Client: Which surface of the target, a bacterial DUF2203 family protein, does this antibody Fv cover?

Consultant: The light chain, LC, lies across a helical face and neighbouring loops and strands, while the heavy chain, HC, meets a loop near the C-terminus. All structures and binding verdicts here are computed, and none has experimental support.

Client: Here is the target: MPRDALRWTIETAHAMLPEIRTRTAAAVSAAVRTLSERAGAEDSEHAAIDARLRAEIGRWTREMEALGVEVKGLWLVDFDNGSGYFCWKWPEEHLGWYHGYEDGFSGRVPIQ

And the starting design: VH: EVQLVESGGGLVQPKGSLKLSCAASGFTFSDSTMNWVRQAPGKGLEWVARILSKKDNYVTYYADSVKDRFTISRDDSQSMLYLQMNNLKTEDTAMYYCVREEDGYWGQGTSVTVSS VL: DIQMTQSPASLSASVGETVTITCRASGNLHLQLAWFQQKQGKSPQLLVYNVVFRADGVPSRFSGSGSGTQYSLKINSLQPEDFGSYYCQHYSEDSRTFGGGTKLEIK

Folding the sequences together gives this model.
Amino acid sequence: MPRDALRWTIETAHAMLPEIRTRTAAAVSAAVRTLSERAGAEDSEHAAIDARLRAEIGRWTREMEALGVEVKGLWLVDFDNGSGYFCWKWPEEHLGWYHGYEDGFSGRVPIQ
Amino acid sequence: EVQLVESGGGLVQPKGSLKLSCAASGFTFSDSTMNWVRQAPGKGLEWVARILSKKDNYVTYYADSVKDRFTISRDDSQSMLYLQMNNLKTEDTAMYYCVREEDGYWGQGTSVTVSS
Amino acid sequence: DIQMTQSPASLSASVGETVTITCRASGNLHLQLAWFQQKQGKSPQLLVYNVVFRADGVPSRFSGSGSGTQYSLKINSLQPEDFGSYYCQHYSEDSRTFGGGTKLEIK
Repeated sequence: MPRDALRWTIETAHAMLPEIRTRTAAAVSAAVRTLSERAGAEDSEHAAIDARLRAEIGRWTREMEALGVEVKGLWLVDFDNGSGYFCWKWPEEHLGWYHGYEDGFSGRVPIQ
Repeated sequence: EVQLVESGGGLVQPKGSLKLSCAASGFTFSDSTMNWVRQAPGKGLEWVARILSKKDNYVTYYADSVKDRFTISRDDSQSMLYLQMNNLKTEDTAMYYCVREEDGYWGQGTSVTVSS
Repeated sequence: DIQMTQSPASLSASVGETVTITCRASGNLHLQLAWFQQKQGKSPQLLVYNVVFRADGVPSRFSGSGSGTQYSLKINSLQPEDFGSYYCQHYSEDSRTFGGGTKLEIK
């Protein structure tokens, strides 16, 4: 089992964050462009555009999971360190938050 | 067939307590994220509390209006969702709904009236 | 915290008409917006999540749209079963905020 590959230290999480931010920024930009196209499209085109949006979100989700982070929402990921999570949400510039497994997003505290 | 049946509502005095229950059936309860949402008579919808599934460690969230007074909990072995309501206020008077988050399925609700 | 302003508060329309209900947010919702329908005396039901995605079993005449701070629900060719109240909802990890609602009545 790759559990050890899925456990993060603060150092390895900081090192990965630029990749996470870059891919998430691209996904956010793609979603914004897709919704802009939808606004100008005829109703008959909406199903195809919506399918593309769903695929874009799905691709981002799979990319995050392939990097070993847990997707906890759009656009939110957690880095499992074995006792809790380092927590990042778009568009936060830094990895600055931590919470225990049972504390959730609202219980997150600054990383010290 | 998915069912959510709320119970435990009633008339209670201000500063009193009441515990609501929601019996779930027709799905694997431990896989679901559950919510309580309320609706005061003649008013709109207000979210109350959220409890995540087993795989997400049962993390809980509360609306500011009920934080520190209400406790959401669950018993997966009995497929039950609970809302313990303490220090009740007249503004807590509402129909309370149990909601399965993943598909937006709502129970029929149970009525709570907080009045002297 | 995000505030949601829903308009109009009430709307009258005939079967076969197309109507649009709007929801304005105090900040960017980042696709985290849903629409619910509540028929008189019944529990609400999910119609649309993540702005544009219809929930299972929801007819295609319901169409969500929008981005940023402004969103709408369009109902094409109203049917008798569509009359009732509609609510937008912003959702996040730790909060959910409903709009004030729109009552859609038969003309």

Consultant: Numbering runs sequentially along each chain, not by an antibody scheme. Binder residues carry HC or LC, and unprefixed residues are the target's. Each candidate is built on and compared with the incumbent, the best design so far.

Client: Take LC Y49E, LC S92D and LC D94T. The framework tyrosine hydrogen-bonds to R54, and the other two, in CDR-L3, make no lasting contact. Is the predicted effect on affinity enhancing, neutral or detrimental?

Consultant: Enhancing, so this becomes the incumbent. LC T94 settles against F105 and S106, while LC E49 and LC D92 stay unengaged. Elsewhere, HC N57 gains a backbone hydrogen bond to Y101 and LC Q32 loses one to L74. Threonine probably suits a phenyl ring better than aspartate does, though the credit cannot be divided.

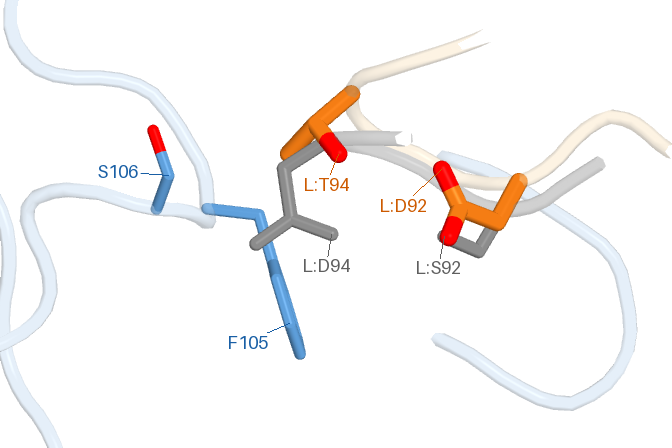
LC D94T and LC S92D near F105 and S106, with old side chains gray, new ones orange and target residues blue. The close-ups each come from a single predicted structure, whose polar contacts are dashed; the description keeps to bonds found in a majority of the models.

Client: Consider HC N57G, HC E101V and LC R54L. Only the asparagine, in CDR-H2, engages the target, resting on Y101 and bonding to its backbone. Do these changes weaken predicted binding?

Consultant: Yes, greatly. HC G57 only grazes Y101 and E102, the binder shifts, and LC E93 loses its salt bridge to K89. Removing the side chain may release an anchor, but the other changes could contribute.

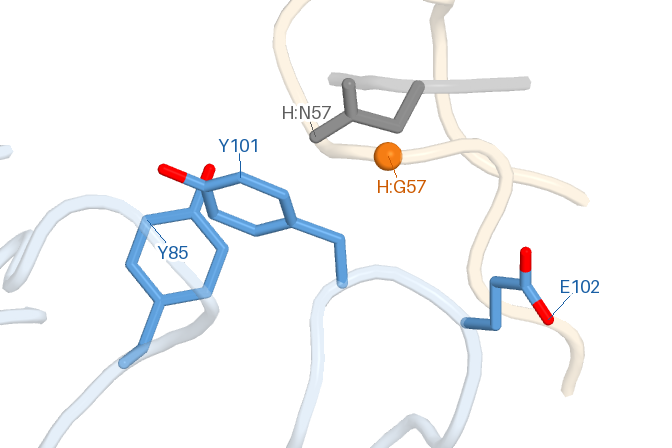
HC N57G beside Y85, Y101 and E102.

Client: LC V52 in CDR-L2 rests against R38 and D50. If we introduce LC V52L, should we expect improvement?

Consultant: No, expect a decline. Leucine keeps both neighbours and also reaches L35 and L53, so the contacts do not explain the result. The longer side chain may fit less comfortably between the helices.

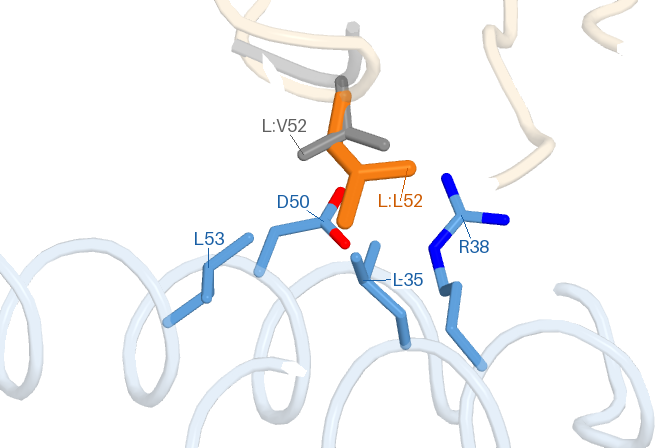
LC V52L among L35, R38, D50 and L53.

Client: How would you classify HC N57H, HC V59D and LC L31Y? The asparagine holds Y101, the valine touches E102 and G104, and the leucine in CDR-L1 meets L35 and L74.

Consultant: Strongly detrimental, by prediction. No reliable binding arrangement emerges, so there are no new contacts to read. Aspartate beside E102 could cause repulsion, and tyrosine could crowd the leucine's site, but both are conjectures.

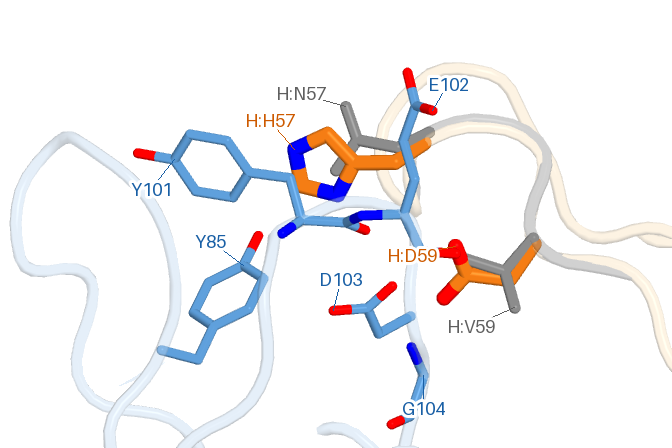
HC V59D and HC N57H, overlaid on the earlier design's pose, near Y101, E102, D103 and G104.

Client: Now HC N57F, LC R54D and LC E93W. The asparagine holds Y101, the arginine is unengaged, and the glutamate lies against L76 and F105 while pairing with K89. Does predicted binding weaken?

Consultant: Yes, it does. HC F57 touches R3 and Y101 without the hydrogen bond. LC W93 spreads over a wider area, including K72 and W88, but cannot form the salt bridge. Extra surface may not repay those polar losses.

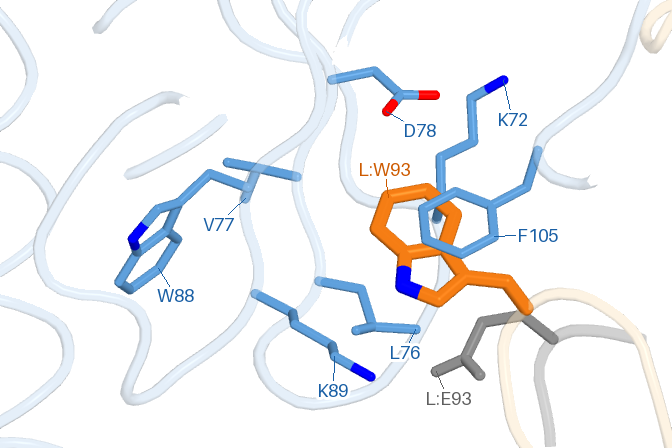
LC E93W with K72, L76, W88, K89 and F105.

Client: LC H30 in CDR-L1 only brushes L74. With LC H30I, should we expect a better binder?

Consultant: Yes, improvement is expected, and this is the new incumbent. Isoleucine nestles against V28 and W75, and neighbouring LC L31 gains L53, I57 and W75. An aliphatic side chain apparently suits this hydrophobic patch better than polar histidine, and may help seat the loop.

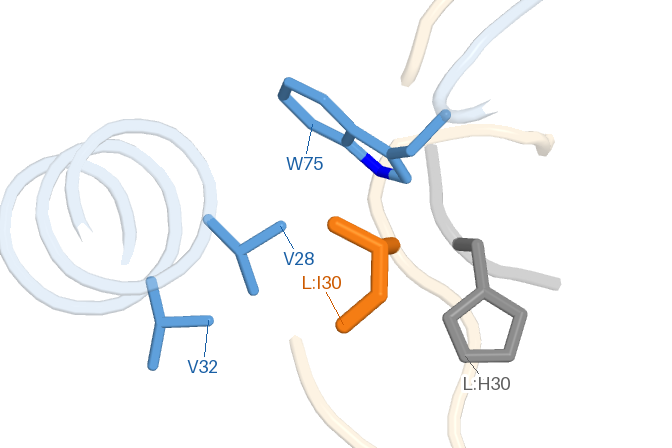
LC H30I near V28, V32 and W75.

Client: Classify HC N57Y with LC I30L. The asparagine still holds Y101, and the isoleucine touches V28 and W75.

Consultant: Enhancing in the prediction, so both carry forward. HC Y57 gives up the hydrogen bond but lies against Y101 and E102. LC L30 trades V28 for W90, keeps W75 and forms a backbone hydrogen bond with it. Better packing at either site could be responsible.

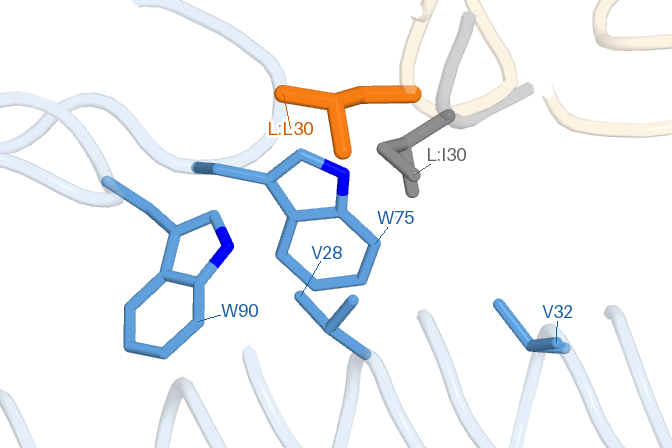
LC I30L beside V28, V32, W75 and W90.

Client: Try HC Y57N, LC Q32E and LC F53L. The tyrosine covers Y101 and E102, the glutamine touches L74, and the CDR-L2 phenylalanine spans D50, L53, R54 and I57. Is binding predicted to weaken?

Consultant: Yes. HC N57 keeps only Y101, LC E32 nearly leaves L74, and LC L53 falls short of I57. LC L30 also loses W90 and its hydrogen bond. Packing thins at several sites, which may add up.

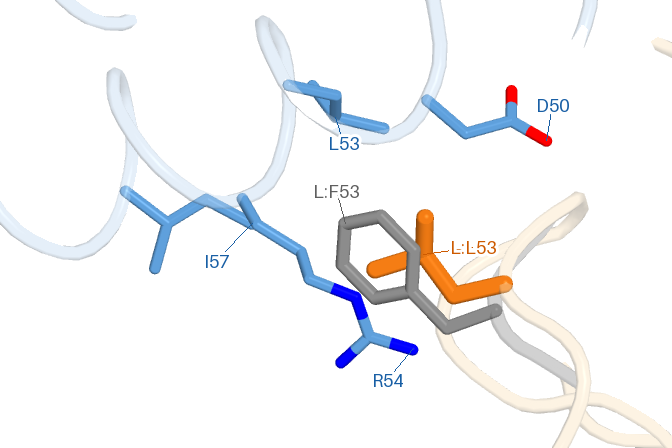
LC F53L against D50, L53, R54 and I57.

Client: LC T94 leans on F105. Should we expect LC T94V to help?

Consultant: No, expect no meaningful change, so the incumbent stays. Valine has nearly the same shape and meets F105 too, suggesting that the threonine hydroxyl contributes little.

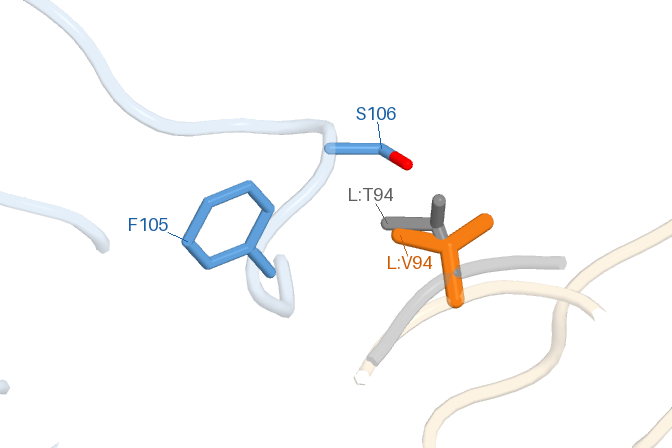
LC T94V near F105 and S106.

Client: LC D92 makes only glancing contact with K89. Is LC D92E predicted to be enhancing, neutral or detrimental?

Consultant: Neutral, and it is not kept. The longer side chain forms a salt bridge with K89, but LC E93 packs less against that lysine and LC S63 loses a hydrogen bond to R38. Gains and losses may cancel.

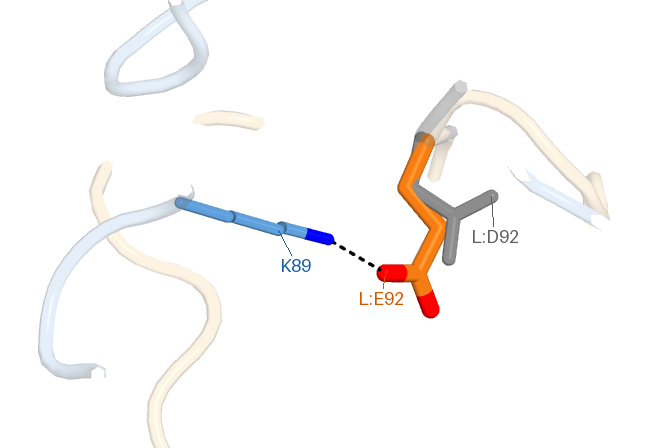
LC D92E beside K89.

Client: Next are LC L30I and LC F53Y. The leucine engages W75 and W90, and the phenylalanine spans D50, L53, R54 and I57. Do they weaken modelled binding?

Consultant: Yes, they do. LC I30 retains only its packing with W75. LC Y53 adds backbone hydrogen bonds with D50 and R54 but loses I57. A hydroxyl may pull the ring from its hydrophobic seat, although either change could be responsible.

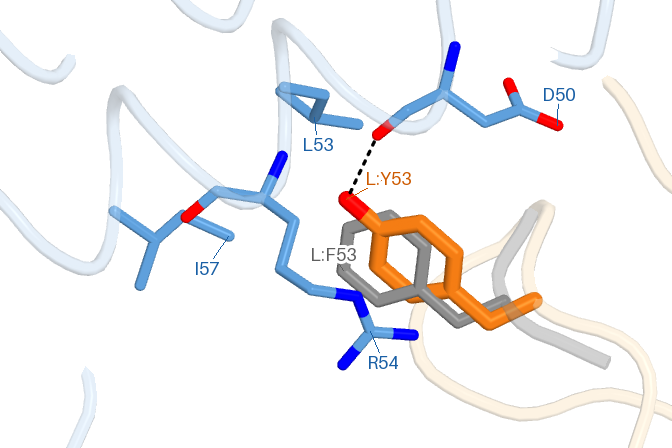
LC F53Y with D50, L53, R54 and I57.

Client: If we introduce LC L30V alone, replacing the leucine that holds W75 and W90, should we expect a gain?

Consultant: No, expect much the same, and leucine stays. Valine touches V28 and W75, while LC L31 moves toward I57, L74 and W75. The patch seems to accept more than one aliphatic arrangement, even without W90 or the backbone hydrogen bond.

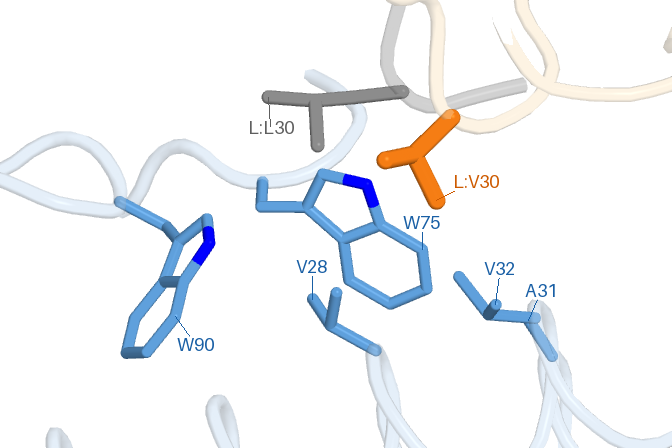
LC L30V among V28, A31, V32, W75 and W90.

Client: Classify HC Y57I with LC E93I. The tyrosine covers Y101 and E102, and the glutamate meets L76, F105 and K89.

Consultant: Predicted to be severely detrimental. HC I57 keeps both partners, and LC I93 keeps L76 and F105 but loses K89. LC D92 takes over the salt bridge without rescuing the design. Where the charge sits may matter, though losing the aromatic ring could also hurt.

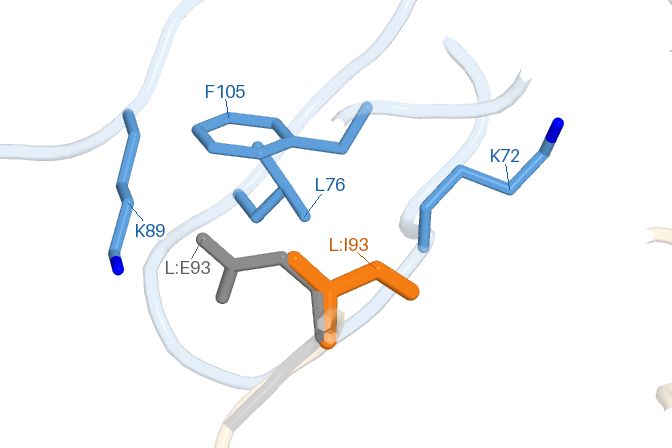
LC E93I near K72, L76, K89 and F105.

Client: What about HC Y57N, LC L31V and LC F53Y? The tyrosine covers Y101 and E102, the leucine touches A31, L35 and L53, and the phenylalanine spans D50, L53, R54 and I57. Does predicted binding suffer?

Consultant: Yes, sharply. HC N57 regains its hydrogen bond but drops E102, and LC V31 merely skims its neighbours. LC Y53 makes backbone hydrogen bonds with L53 and R54 while losing D50 and I57. The salt bridge from LC K74 to D43 also goes. The grip on the helices probably loosens.

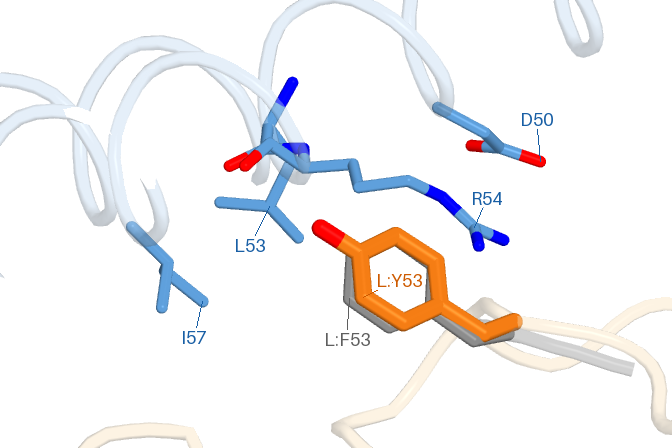
LC F53Y alongside D50, L53, R54 and I57.

Client: Suppose HC Y57L and LC F53L replace the rings lying on Y101 and E102 and on the helix from D50 to I57. Should we expect improvement?

Consultant: No, a decline is expected. HC L57 misses E102, LC L53 misses I57, and the D43 salt bridge disappears. Nearby light-chain residues pick up L35 and I57, but leucine seems to cover these surfaces less well than the rings do.

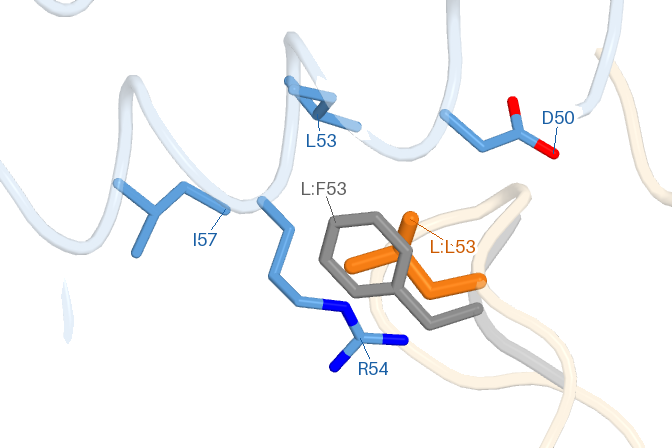
LC F53L next to D50, L53, R54 and I57.

Client: How does the prediction classify LC L30Y, replacing the leucine against W75 and W90?

Consultant: Detrimental. Tyrosine touches both tryptophans but lacks the backbone hydrogen bond. Valine lacks it too without penalty, so the bulk or polarity of the ring is the likelier cause.

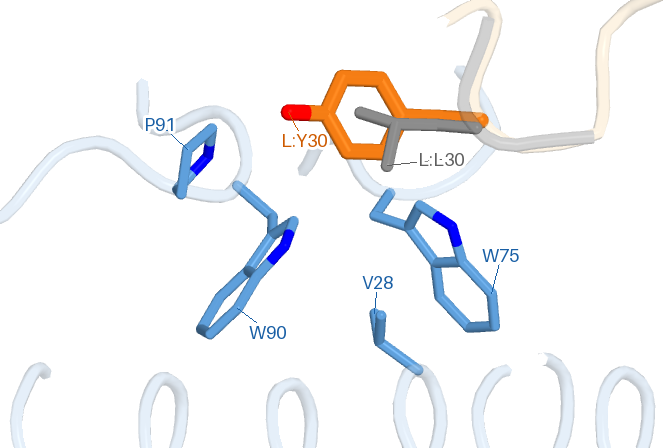
LC L30Y near V28, W75, W90 and P91.

Client: Take LC L30V, LC F53I and LC E93D. The leucine holds W75 and W90, the phenylalanine spans D50, L53, R54 and I57, and the glutamate meets L76, F105 and K89. Is binding predicted to weaken?

Consultant: Yes, by a wide margin. LC V30 touches V28 and W75, and LC D93 preserves the glutamate's partners and salt bridge, but LC I53 retains only D50. Since the valine is tolerated alone, lost helix coverage is the leading suspect, though the shorter acid may contribute.

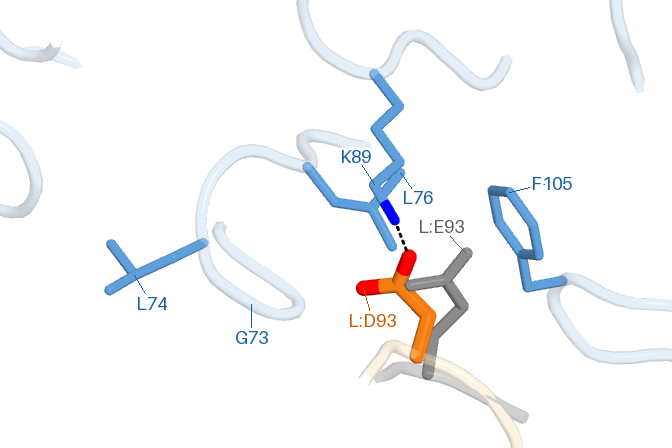
LC E93D with L74, L76, K89 and F105.

Client: Which design comes out best overall?

Consultant: The one carrying HC N57Y and LC H30L, Y49E, S92D and D94T. It is predicted to bind far better than the start, with a confidently modelled interface.

Its sequence is: VH: EVQLVESGGGLVQPKGSLKLSCAASGFTFSDSTMNWVRQAPGKGLEWVARILSKKDYYVTYYADSVKDRFTISRDDSQSMLYLQMNNLKTEDTAMYYCVREEDGYWGQGTSVTVSS VL: DIQMTQSPASLSASVGETVTITCRASGNLLLQLAWFQQKQGKSPQLLVENVVFRADGVPSRFSGSGSGTQYSLKINSLQPEDFGSYYCQHYDETSRTFGGGTKLEIK

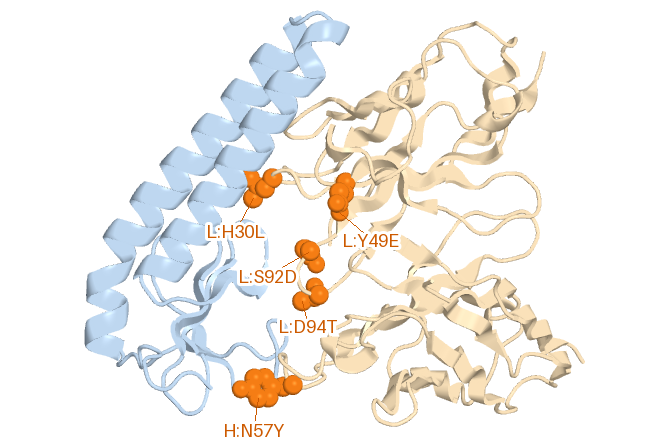
The final complex, with the target pale blue, the binder pale orange and side chains that differ from the start as orange spheres.

Client: So what does this target want from a binder?

Consultant: The predictions favor hydrophobic packing with well-placed charges. Near W75, LC position 30 prefers an aliphatic side chain, with leucine and valine comparable. The helical face favors leucine at LC 31, compact valine at LC 52 and phenylalanine at LC 53, while framework residues LC S63, LC G64 and LC K74 hold R38 and D43. Glutamate at LC 93 pairs with K89, and threonine or valine at LC 94 meets F105. Along the loop from Y101 to S106, the best design uses HC Y57, HC V59 and HC Y61.

They disfavor histidine or tyrosine at LC 30 and leucine at LC 52. Every candidate replacing LC L31, LC F53, LC E93 or HC Y57 also fares worse, though always alongside other changes. Avoid chasing extra contacts for their own sake, since a wider footprint or another salt bridge need not improve predicted binding.